Scientist: The target is a ClpS core domain-containing adaptor protein from Planctomycetota, and the binder is a nanobody, numbered sequentially.

Target sequence: MSQTIELPTETPARPSQAMPQWAVRLHNDNKNDMVFVVTALVQLVRLPAKDATERTLEAHNHGSAIIFQTHREHAELIQDQLQSKGLSATIEKN

Starting nanobody: QVQLQESGGGLVQAGGSLRLSCAASGRLGNYLQYGWFRKAPGKEREFVAAINLVDSTTYYADSVKGRFAFSRDNAKNTVYLQMNSLKPEDTAVYYCVASNSFDVEDLVAGNEVYWGQGTQVTVSS

Predicted starting complex, target first:
């Protein structure tokens, strides 16, 4: 079975979820203050405020953080929305 | 790193009021929480009040609840502590602090905070 690198079958313990294949990654930037970034994650991604804070601090301290995982089209929408607010966001396949 | 400059301290009679200001060197939103501590001679420094800028939740030490009020002005990059019904035991140097911790317990413990220079408040009987 030469096709089975990086299979998600052994990593997440999140059953019943429709196969999310894409992650949204927030990158640290020097333009936006911490409160602005956290607020954007709460409003646009609907993260709980504590979770949005933890992801923002992770991005600040480590350069980036995965803030959400979903299907490609939704990840692209989230990326576009975050970018429209001046945030640095990318998407990547799991 | 933020620089915090307190002002508004002074001498006041018991029962009186003062408003402390803390001007930040940059945008207030560069930090998630702001707070006030105080240090009186012969006592450990103690937590007075805090605000979380994400949700605007305020926190107060039991000794000041109902008498002190925390507020902010984002346009002026300044936070305030309105101190009413002052008592001699409120006499202390008051310090402004800033923190990027979300949990107020970290701020209350004085962990991972940046300190201002302090302003003296003296309440005479």
């Amino acid at each position: 079975m030469s096709q089975t690198i990086e299979l998600p079958t052994e990593t997440p313990a999140r059953p019943s979820q429709a196969m999310p294949q894409w992650a949204v990654r927030l990158h640290n930037d020097n333009k936006n203050d911490m409160v602005f970034v956290v607020t954007a994650l709460v409003q646009l991604v609907r993260l709980p405020a504590k979770d949005a804070t933890e992801r923002t601090l992770e991005a600040h301290n480590h350069g980036s953080a995965i803030i959400f995982q979903t299907h490609r089209e939704h990840a692209e929408l989230i990326q576009d929305q975050l970018q429209s607010k001046g945030l640095s966001a990318t998407i990547e396949k799991n | 790193q933020v620089q915090l400059q307190e002002s508004g301290g002074g001498l006041v009679q018991a029962g009186g009021s003062l408003r402390l200001s803390c001007a930040a060197s940059g945008r207030l939103g560069n930090y998630l929480q702001y707070g006030w501590f105080r240090k009186a001679p012969g006592k450990e420094r103690e937590f007075v009040a805090a605000i979380n800028l994400v949700d605007s939740t305020t926190y107060y030490a039991d000794s000041v609840k109902g008498r002190f009020a925390f507020s902010r002005d984002n346009a002026k990059n300044t936070v305030y502590l309105q101190m009413n019904s002052l008592k001699p035991e409120d006499t202390a140097v008051y310090y402004c602090v800033a923190s990027n911790s979300f949990d107020v317990e970290d701020l209350v413990a004085g962990n991972e905070v940046y300190w201002g220079q302090g302003t003296q408040v003296t309440v005479s009987s």

Colleague: All the structures and binding outcomes here are computed, not measured.

Scientist: I'm planning to give the nanobody tyrosine in place of Arg27, arginine in place of Tyr31 and phenylalanine in place of Leu32, all in CDR1. What happens to binding?

Colleague: Arg27 grazes the target's Lys31 and Asp33, Tyr31 brushes its Val35, and Leu32 rests against its Met34, Val35 and Leu57. Predicted binding drops sharply, and the mutant has no reliable placement. Phenylalanine may crowd that hydrophobic patch, though any of the three could be responsible.

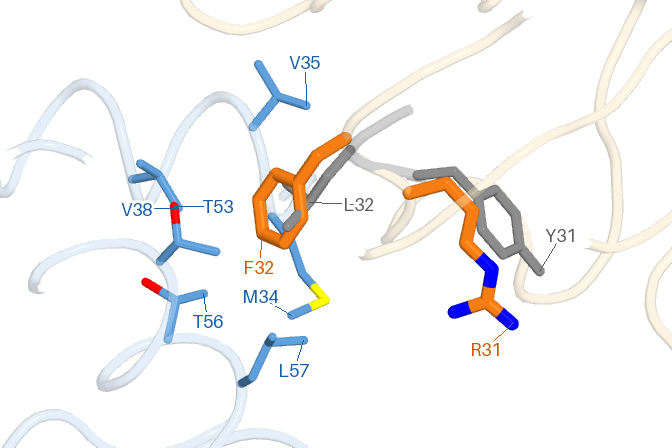
Phenylalanine in place of Leu32 and arginine in place of Tyr31 near the target's Met34, Val35 and Leu57, with old side chains gray, new ones orange and target residues blue. Dashes in these pictures mark polar contacts in a single prediction; the discussion ignores those that don't recur across predictions.

Scientist: Would tryptophan in place of Asn30, valine in place of Leu32 and histidine in place of Phe102 make the nanobody bind differently from the parent sequence?

Colleague: The binder's Asn30 skims the target's Asp33 and Met34, Leu32 covers the hydrophobic patch, and Phe102, in CDR3, lies against the target's Ala49, Lys50 and Thr53. It is predicted to bind far more weakly, with no convincing pose. Smaller valine and more polar histidine may weaken two nonpolar contacts at once.

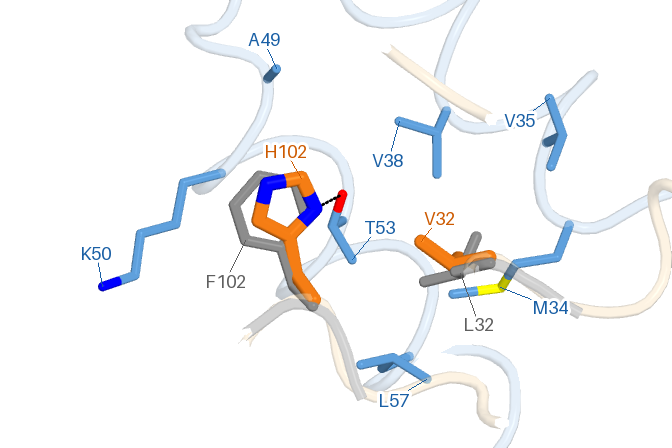
Histidine in place of Phe102 and valine in place of Leu32, with the target's Met34, Val35, Ala49 and Thr53.

Scientist: Is binding preserved, improved or reduced with asparagine in place of Arg27, threonine in place of Gly29 and serine in place of Asn30?

Colleague: Arg27 and Asn30 make only glancing contacts, but Gly29 hydrogen-bonds backbone to backbone with the target's Met34 and Val35. Predicted binding is reduced. Thr29 keeps those bonds, adds one to the target's Asp33 and leans on its Val35. Ser30 stays peripheral, and Asn27 has no lasting contact. The gains may not offset losing arginine, but the contacts don't settle it.

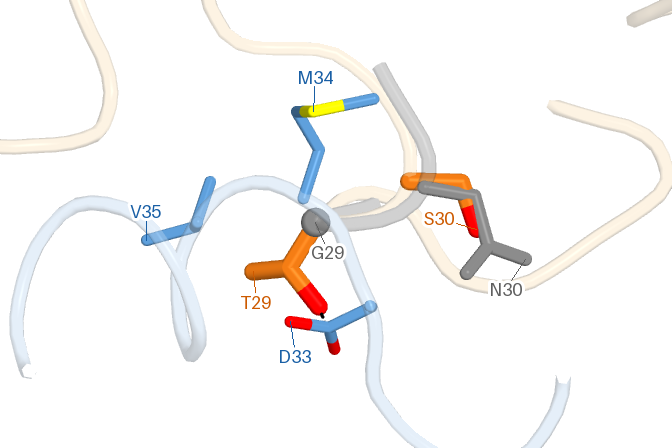
Threonine in place of Gly29 and serine in place of Asn30 beside the target's Asp33, Met34 and Val35.

Scientist: I only have budget for mutants that improve binding. Does aspartate in place of Asn30 with tyrosine in place of Phe102 qualify?

Colleague: The binder's Asn30 sits at the edge of the site, and Phe102 meets the target's Ala49, Lys50 and Thr53. It qualifies: predicted binding goes up, and this becomes the parent sequence. Asp30 remains marginal, while Tyr102 lies on the target's Ala49 and Thr53. A ring with a polar tip may suit this partly polar helix surface, but no new contact explains the gain.

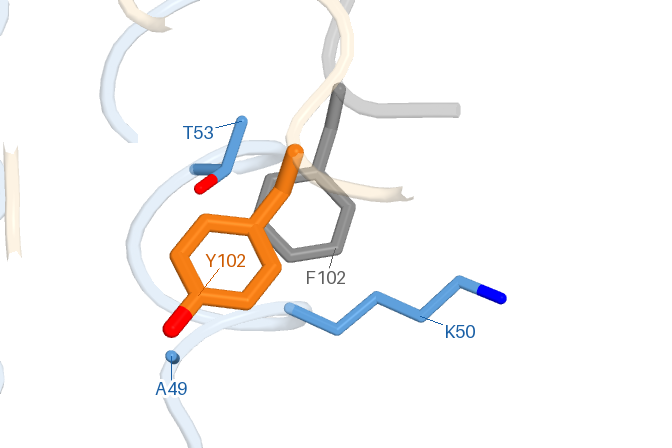
Tyrosine in place of Phe102 with the target's Ala49, Lys50 and Thr53.

Scientist: What is the expected outcome of lysine in place of Gly29, phenylalanine in place of Tyr31 and alanine in place of Leu53?

Colleague: All three meet the target's Val35: Gly29 through its backbone, Tyr31 lightly, and Leu53, in CDR2, through side-chain packing. Binding is probably much diminished, and no dependable pose emerges. Lysine may hinder the close backbone approach, and alanine likely cannot reach as far as leucine.

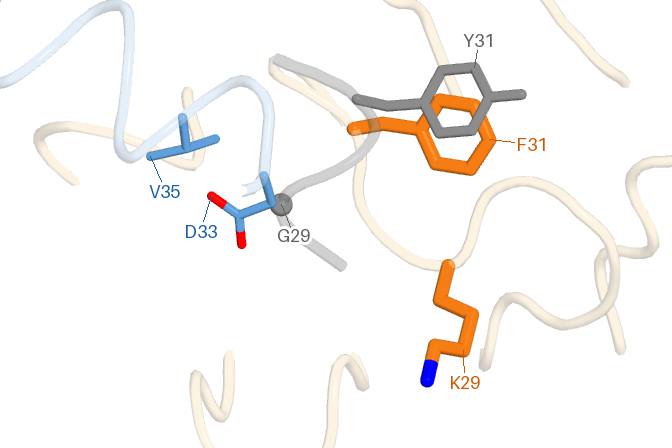
Lysine in place of Gly29 and phenylalanine in place of Tyr31, overlaid on the parent's pose near the target's Asp33 and Val35.

Scientist: Does glutamine in place of Leu32, with isoleucine in place of Leu53, leave binding unchanged?

Colleague: In this parent, Leu32 touches the target's Met34, Val35 and Thr53, and Leu53 touches its Val35. No, predicted binding falls steeply, leaving the pose uncertain. A polar amide probably fits that greasy patch poorly, though isoleucine's different branching could also matter.

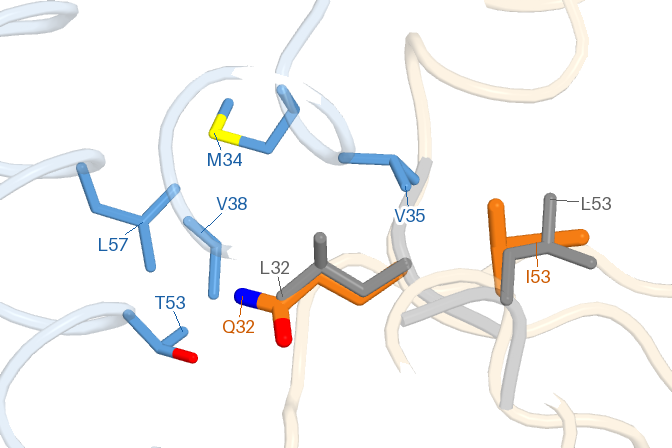
Glutamine in place of Leu32 and isoleucine in place of Leu53, overlaid on the parent's pose near the target's Met34, Val35 and Thr53.

Scientist: Suppose I introduce alanine in place of Gly29 and valine in place of Leu53. What happens?

Colleague: Gly29 supplies the backbone bonds to the target's Met34 and Val35, and Leu53 leans on that same valine. Predicted binding decreases greatly, with no trustworthy pose. Even a methyl group may disturb the loop at position 29, but the Thr29 mutant still docked, so shortening Leu53 is also suspect.

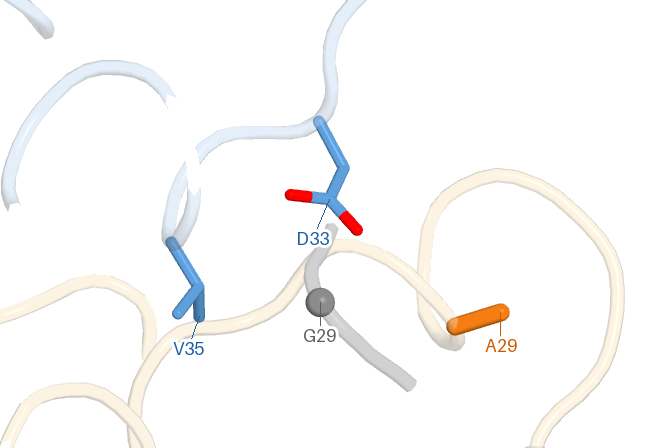
Alanine in place of Gly29, overlaid on the parent's pose beside the target's Asp33 and Val35.

Scientist: Would serine in place of Arg27, phenylalanine in place of Leu53 and proline in place of Val54 alter binding?

Colleague: Here Arg27 hydrogen-bonds to the backbone of the target's Asn30 and Lys31 and lies along its Asp33. Leu53 and Val54 cover the target's Val35 and Val38, respectively. Yes, binding is predicted to be far weaker, and the mutant can't be placed with confidence. Serine lacks arginine's reach, and a bulky ring followed by proline may reshape CDR2.

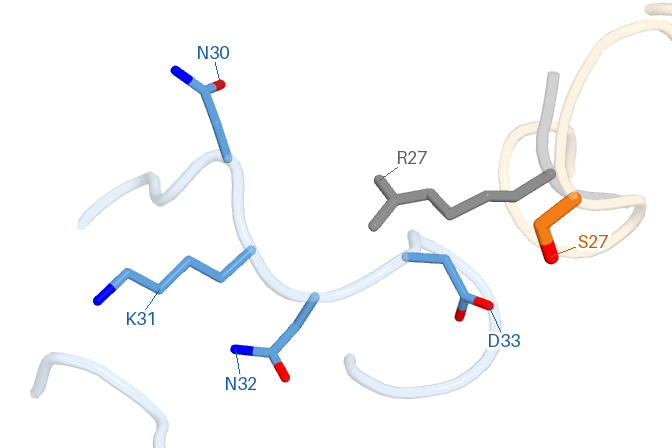
Serine in place of Arg27 by the target's Asn30, Lys31, Asn32 and Asp33.

Scientist: With arginine in place of Gly29, valine in place of Asp30 and tyrosine in place of Asn100, is binding preserved, improved or reduced?

Colleague: Gly29 pairs with the target's backbone, Asp30 is peripheral, and Asn100, in CDR3, touches the target's Leu57. It is greatly reduced in the prediction, which offers no credible pose. A long side chain may again obstruct position 29, although the other mutations can't be cleared.

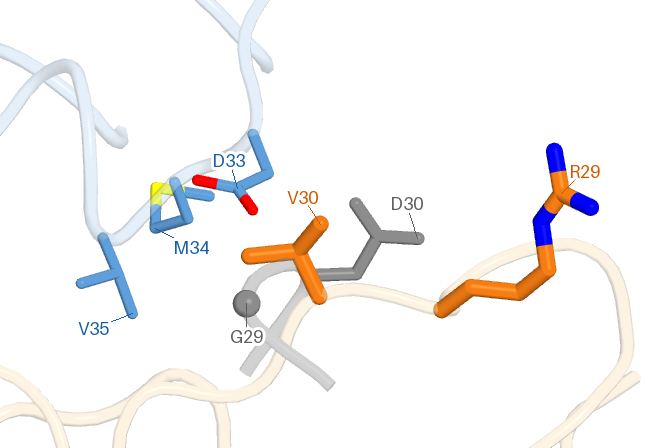
Valine in place of Asp30 and arginine in place of Gly29, overlaid on the parent's pose near the target's Asp33, Met34 and Val35.

Scientist: On my budget, does valine in place of Arg27 with asparagine in place of Tyr102 qualify?

Colleague: Arg27 holds the target's loop from Asn30 to Asp33, and Tyr102 covers its Ala49 and Thr53. It doesn't; predicted binding goes far down. Val27 only grazes the target's Asp33. Asn102 touches and hydrogen-bonds to its Thr53 but leaves Ala49, and the binder's Asp103 loses its salt bridge to the target's Lys50. One new hydrogen bond apparently cannot repay losses in both loops.

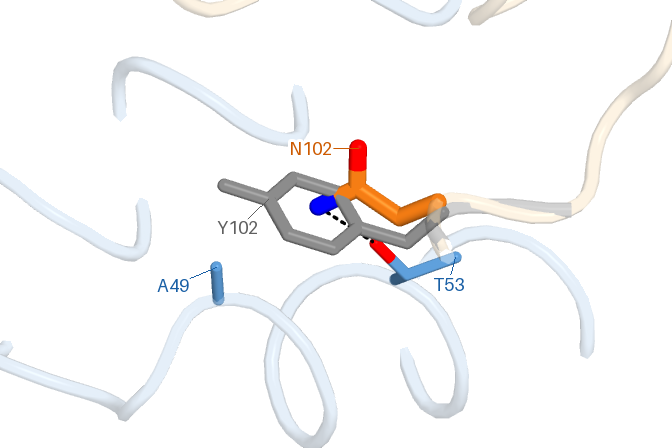
Asparagine in place of Tyr102 with the target's Ala49 and Thr53.

Scientist: What should I expect from arginine in place of Gly29, glutamine in place of Tyr31 and tyrosine in place of Asp103?

Colleague: Gly29 bonds to the target's backbone, Tyr31 brushes its Val35, and Asp103 pairs with its Lys50. Expect much poorer binding, with no settled pose. Tyrosine cannot supply the negative charge for that salt bridge, and arginine may crowd position 29.

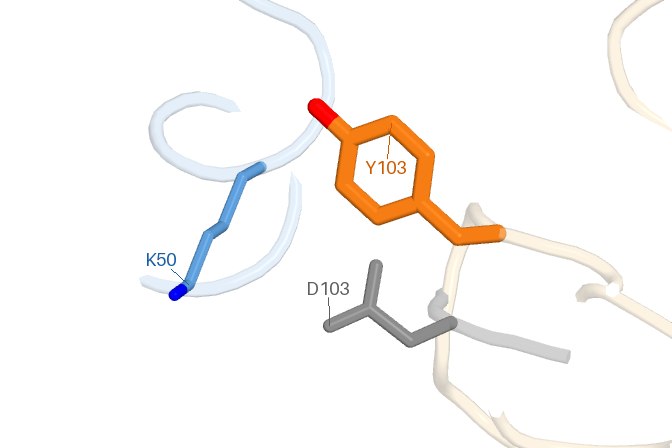
Tyrosine in place of Asp103 near the target's Lys50.

Scientist: Is binding unchanged with asparagine in place of Arg27 and tyrosine in place of Gly29?

Colleague: Both bond to the target's backbone, Arg27 at Asn30 and Lys31, and Gly29 at Met34 and Val35. No, computed binding goes down a long way. Asn27 hydrogen-bonds to the target's Asp33, while Tyr29 keeps the backbone bonds and lies on its Asp33 and Val35. The binder's Asn100 picks up the target's Met34, but Leu53 and Val54 lose their contacts. The ring may tilt the nanobody, lifting CDR2 away.

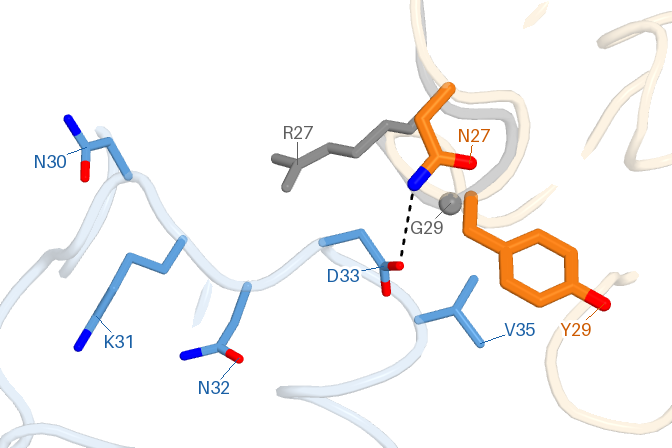
Tyrosine in place of Gly29 and asparagine in place of Arg27 by the target's Asn30, Lys31, Asp33 and Val35.

Scientist: I'm planning leucine in place of Gly29 and phenylalanine in place of Tyr31. What does that do?

Colleague: Gly29 makes the backbone pairing, and Tyr31 just reaches the target's Val35. Predicted binding decreases sharply. Phe31 still skims that valine, but Leu29 sits against the target's Met34, Leu57 and His60 without the backbone bonds. This suggests a shifted pose in which added packing fails to replace them.

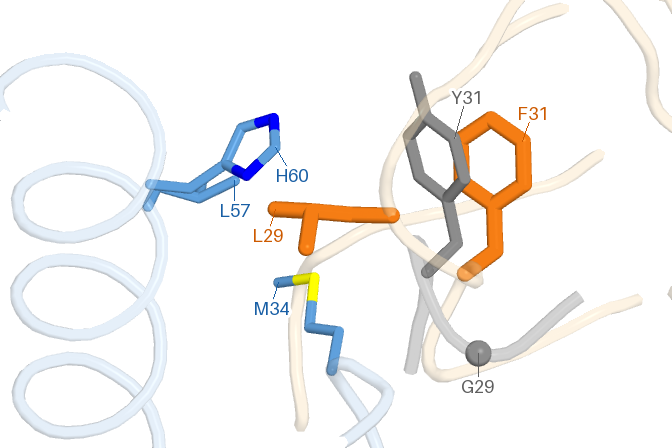
Leucine in place of Gly29 and phenylalanine in place of Tyr31, with the parent overlaid on the new pose near the target's Met34, Leu57 and His60.

Scientist: Would tyrosine in place of Asp30 and histidine in place of Tyr31 bind any differently from the parent sequence?

Colleague: Both old residues touch lightly, Asp30 at the target's Asp33 and Met34, and Tyr31 at its Val35. Yes, the mutant is modelled as binding far more weakly. Tyr30 lies on the target's Asp33, and His31 still grazes its Val35. The binder's Arg27 even gains a salt bridge to that aspartate, and its Asn100 reaches the target's Met34. These contacts don't explain the loss; perhaps the old residues help shape CDR1.

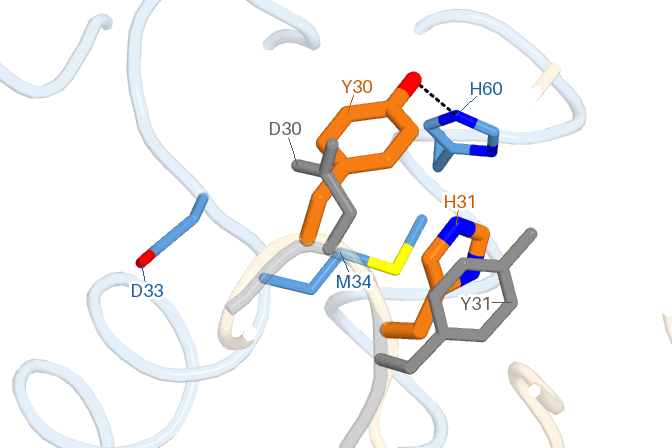
Tyrosine in place of Asp30 and histidine in place of Tyr31 near the target's Asp33, Met34 and His60.

Scientist: Is binding preserved, improved or reduced following isoleucine in place of Leu32 and leucine in place of Val54?

Colleague: Leu32 rests on the target's Met34, Val35 and Thr53, and Val54 on its Val38. The prediction is improved binding, so this is the new parent sequence. Ile32 keeps the methionine and threonine contacts, Leu54 spans the target's Val35 and Val38, and the binder's Asn100 gains Met34 on the target. Leucine's extra reach plausibly covers the hydrophobic helix face better, though neither mutation is tested alone.

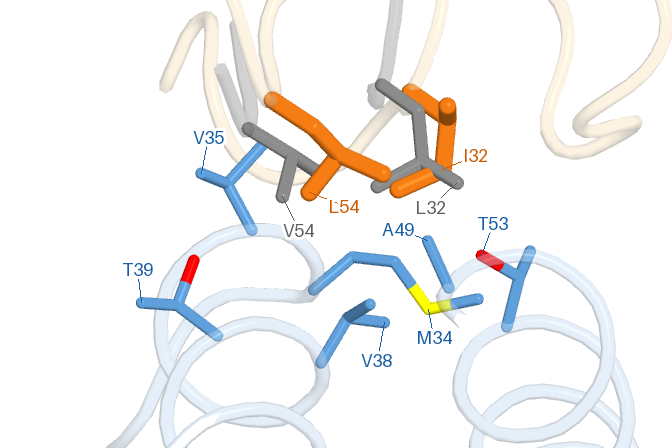
Isoleucine in place of Leu32 and leucine in place of Val54, with the target's Met34, Val35, Val38 and Thr53.

Scientist: Does a mutant with arginine in place of Asn100, threonine in place of Ser101 and glutamate in place of Asp103 earn a place in my budget?

Colleague: Asn100 touches the target's Met34 and Leu57, Ser101 has no stable contact, and Asp103 lies against its Lys50 in a salt bridge. It qualifies; predicted binding rises, and all three carry forward into the parent sequence. Arg100 extends across the target's Met34 and Leu57 to His60, Thr101 brushes its Thr53, and Glu103 keeps both contacts with its Lys50. The binder's Ile32 also meets the target's Val35. Arginine's long stem may add useful packing, but the credit belongs to the set.

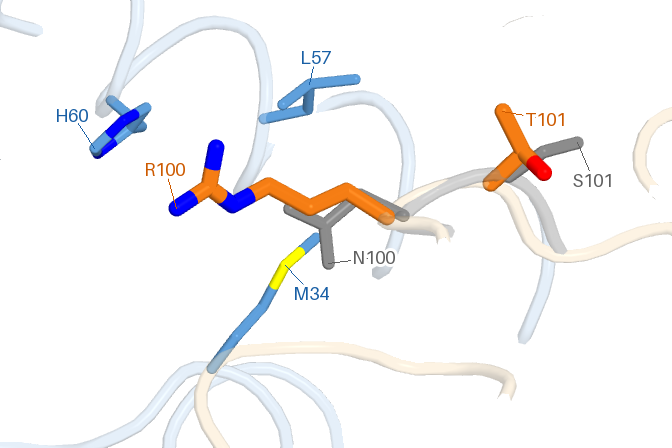
Arginine in place of Asn100 and threonine in place of Ser101 near the target's Met34, Leu57 and His60.

Scientist: What is the expected outcome of asparagine in place of Arg100, valine in place of Tyr102 and aspartate in place of Glu103?

Colleague: On the target, Arg100 covers Met34, Leu57 and His60, Tyr102 covers Ala49, Lys50 and Thr53, and Glu103 pairs with Lys50. Binding is probably diminished. Asn100 falls short of the histidine, Val102 touches the same three residues as tyrosine, and Asp103 loses steady contact, though the binder's Ile32 gains the target's Val38. Aspartate formed the salt bridge in earlier parents, so the aromatic ring may help position its neighbor.

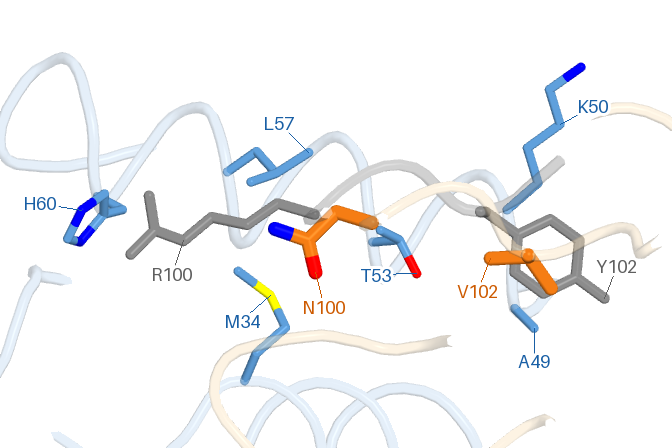
Valine in place of Tyr102 and asparagine in place of Arg100, with the target's Ala49, Lys50, Thr53, Leu57 and His60.

Scientist: Which design comes out best overall?

Colleague: The one carrying Asp30, Ile32, Leu54, Arg100, Thr101, Tyr102 and Glu103. It has a confidently modelled interface and is predicted to bind far better than the starting nanobody.

Its sequence is: QVQLQESGGGLVQAGGSLRLSCAASGRLGDYIQYGWFRKAPGKEREFVAAINLLDSTTYYADSVKGRFAFSRDNAKNTVYLQMNSLKPEDTAVYYCVASRTYEVEDLVAGNEVYWGQGTQVTVSS

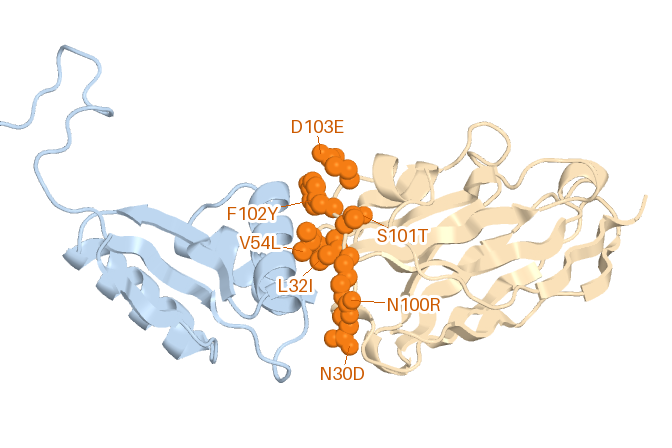
The final complex, with the target pale blue, the binder pale orange and side chains that differ from the start as orange spheres.

Scientist: So what does this target want from a binder?

Colleague: The predictions favor glycine at binder position 29, bonded to the backbone of the target's Met34 and Val35, and arginine at 27, reaching the preceding target loop. They favor aliphatic side chains, Ile32, Leu53 and Leu54, over the target's Met34, Val35 and Val38. In CDR3, they favor long Arg100 reaching the target's Leu57 and His60, aromatic Tyr102 across its Ala49, Lys50 and Thr53, and an acid at 103 for its Lys50.

They disfavor adding a side chain at binder position 29, replacing Arg27, Tyr31 or Leu53, putting a polar or aromatic residue at 32, and shrinking 102. Every mutant carries several mutations, so these preferences are inferred from combinations.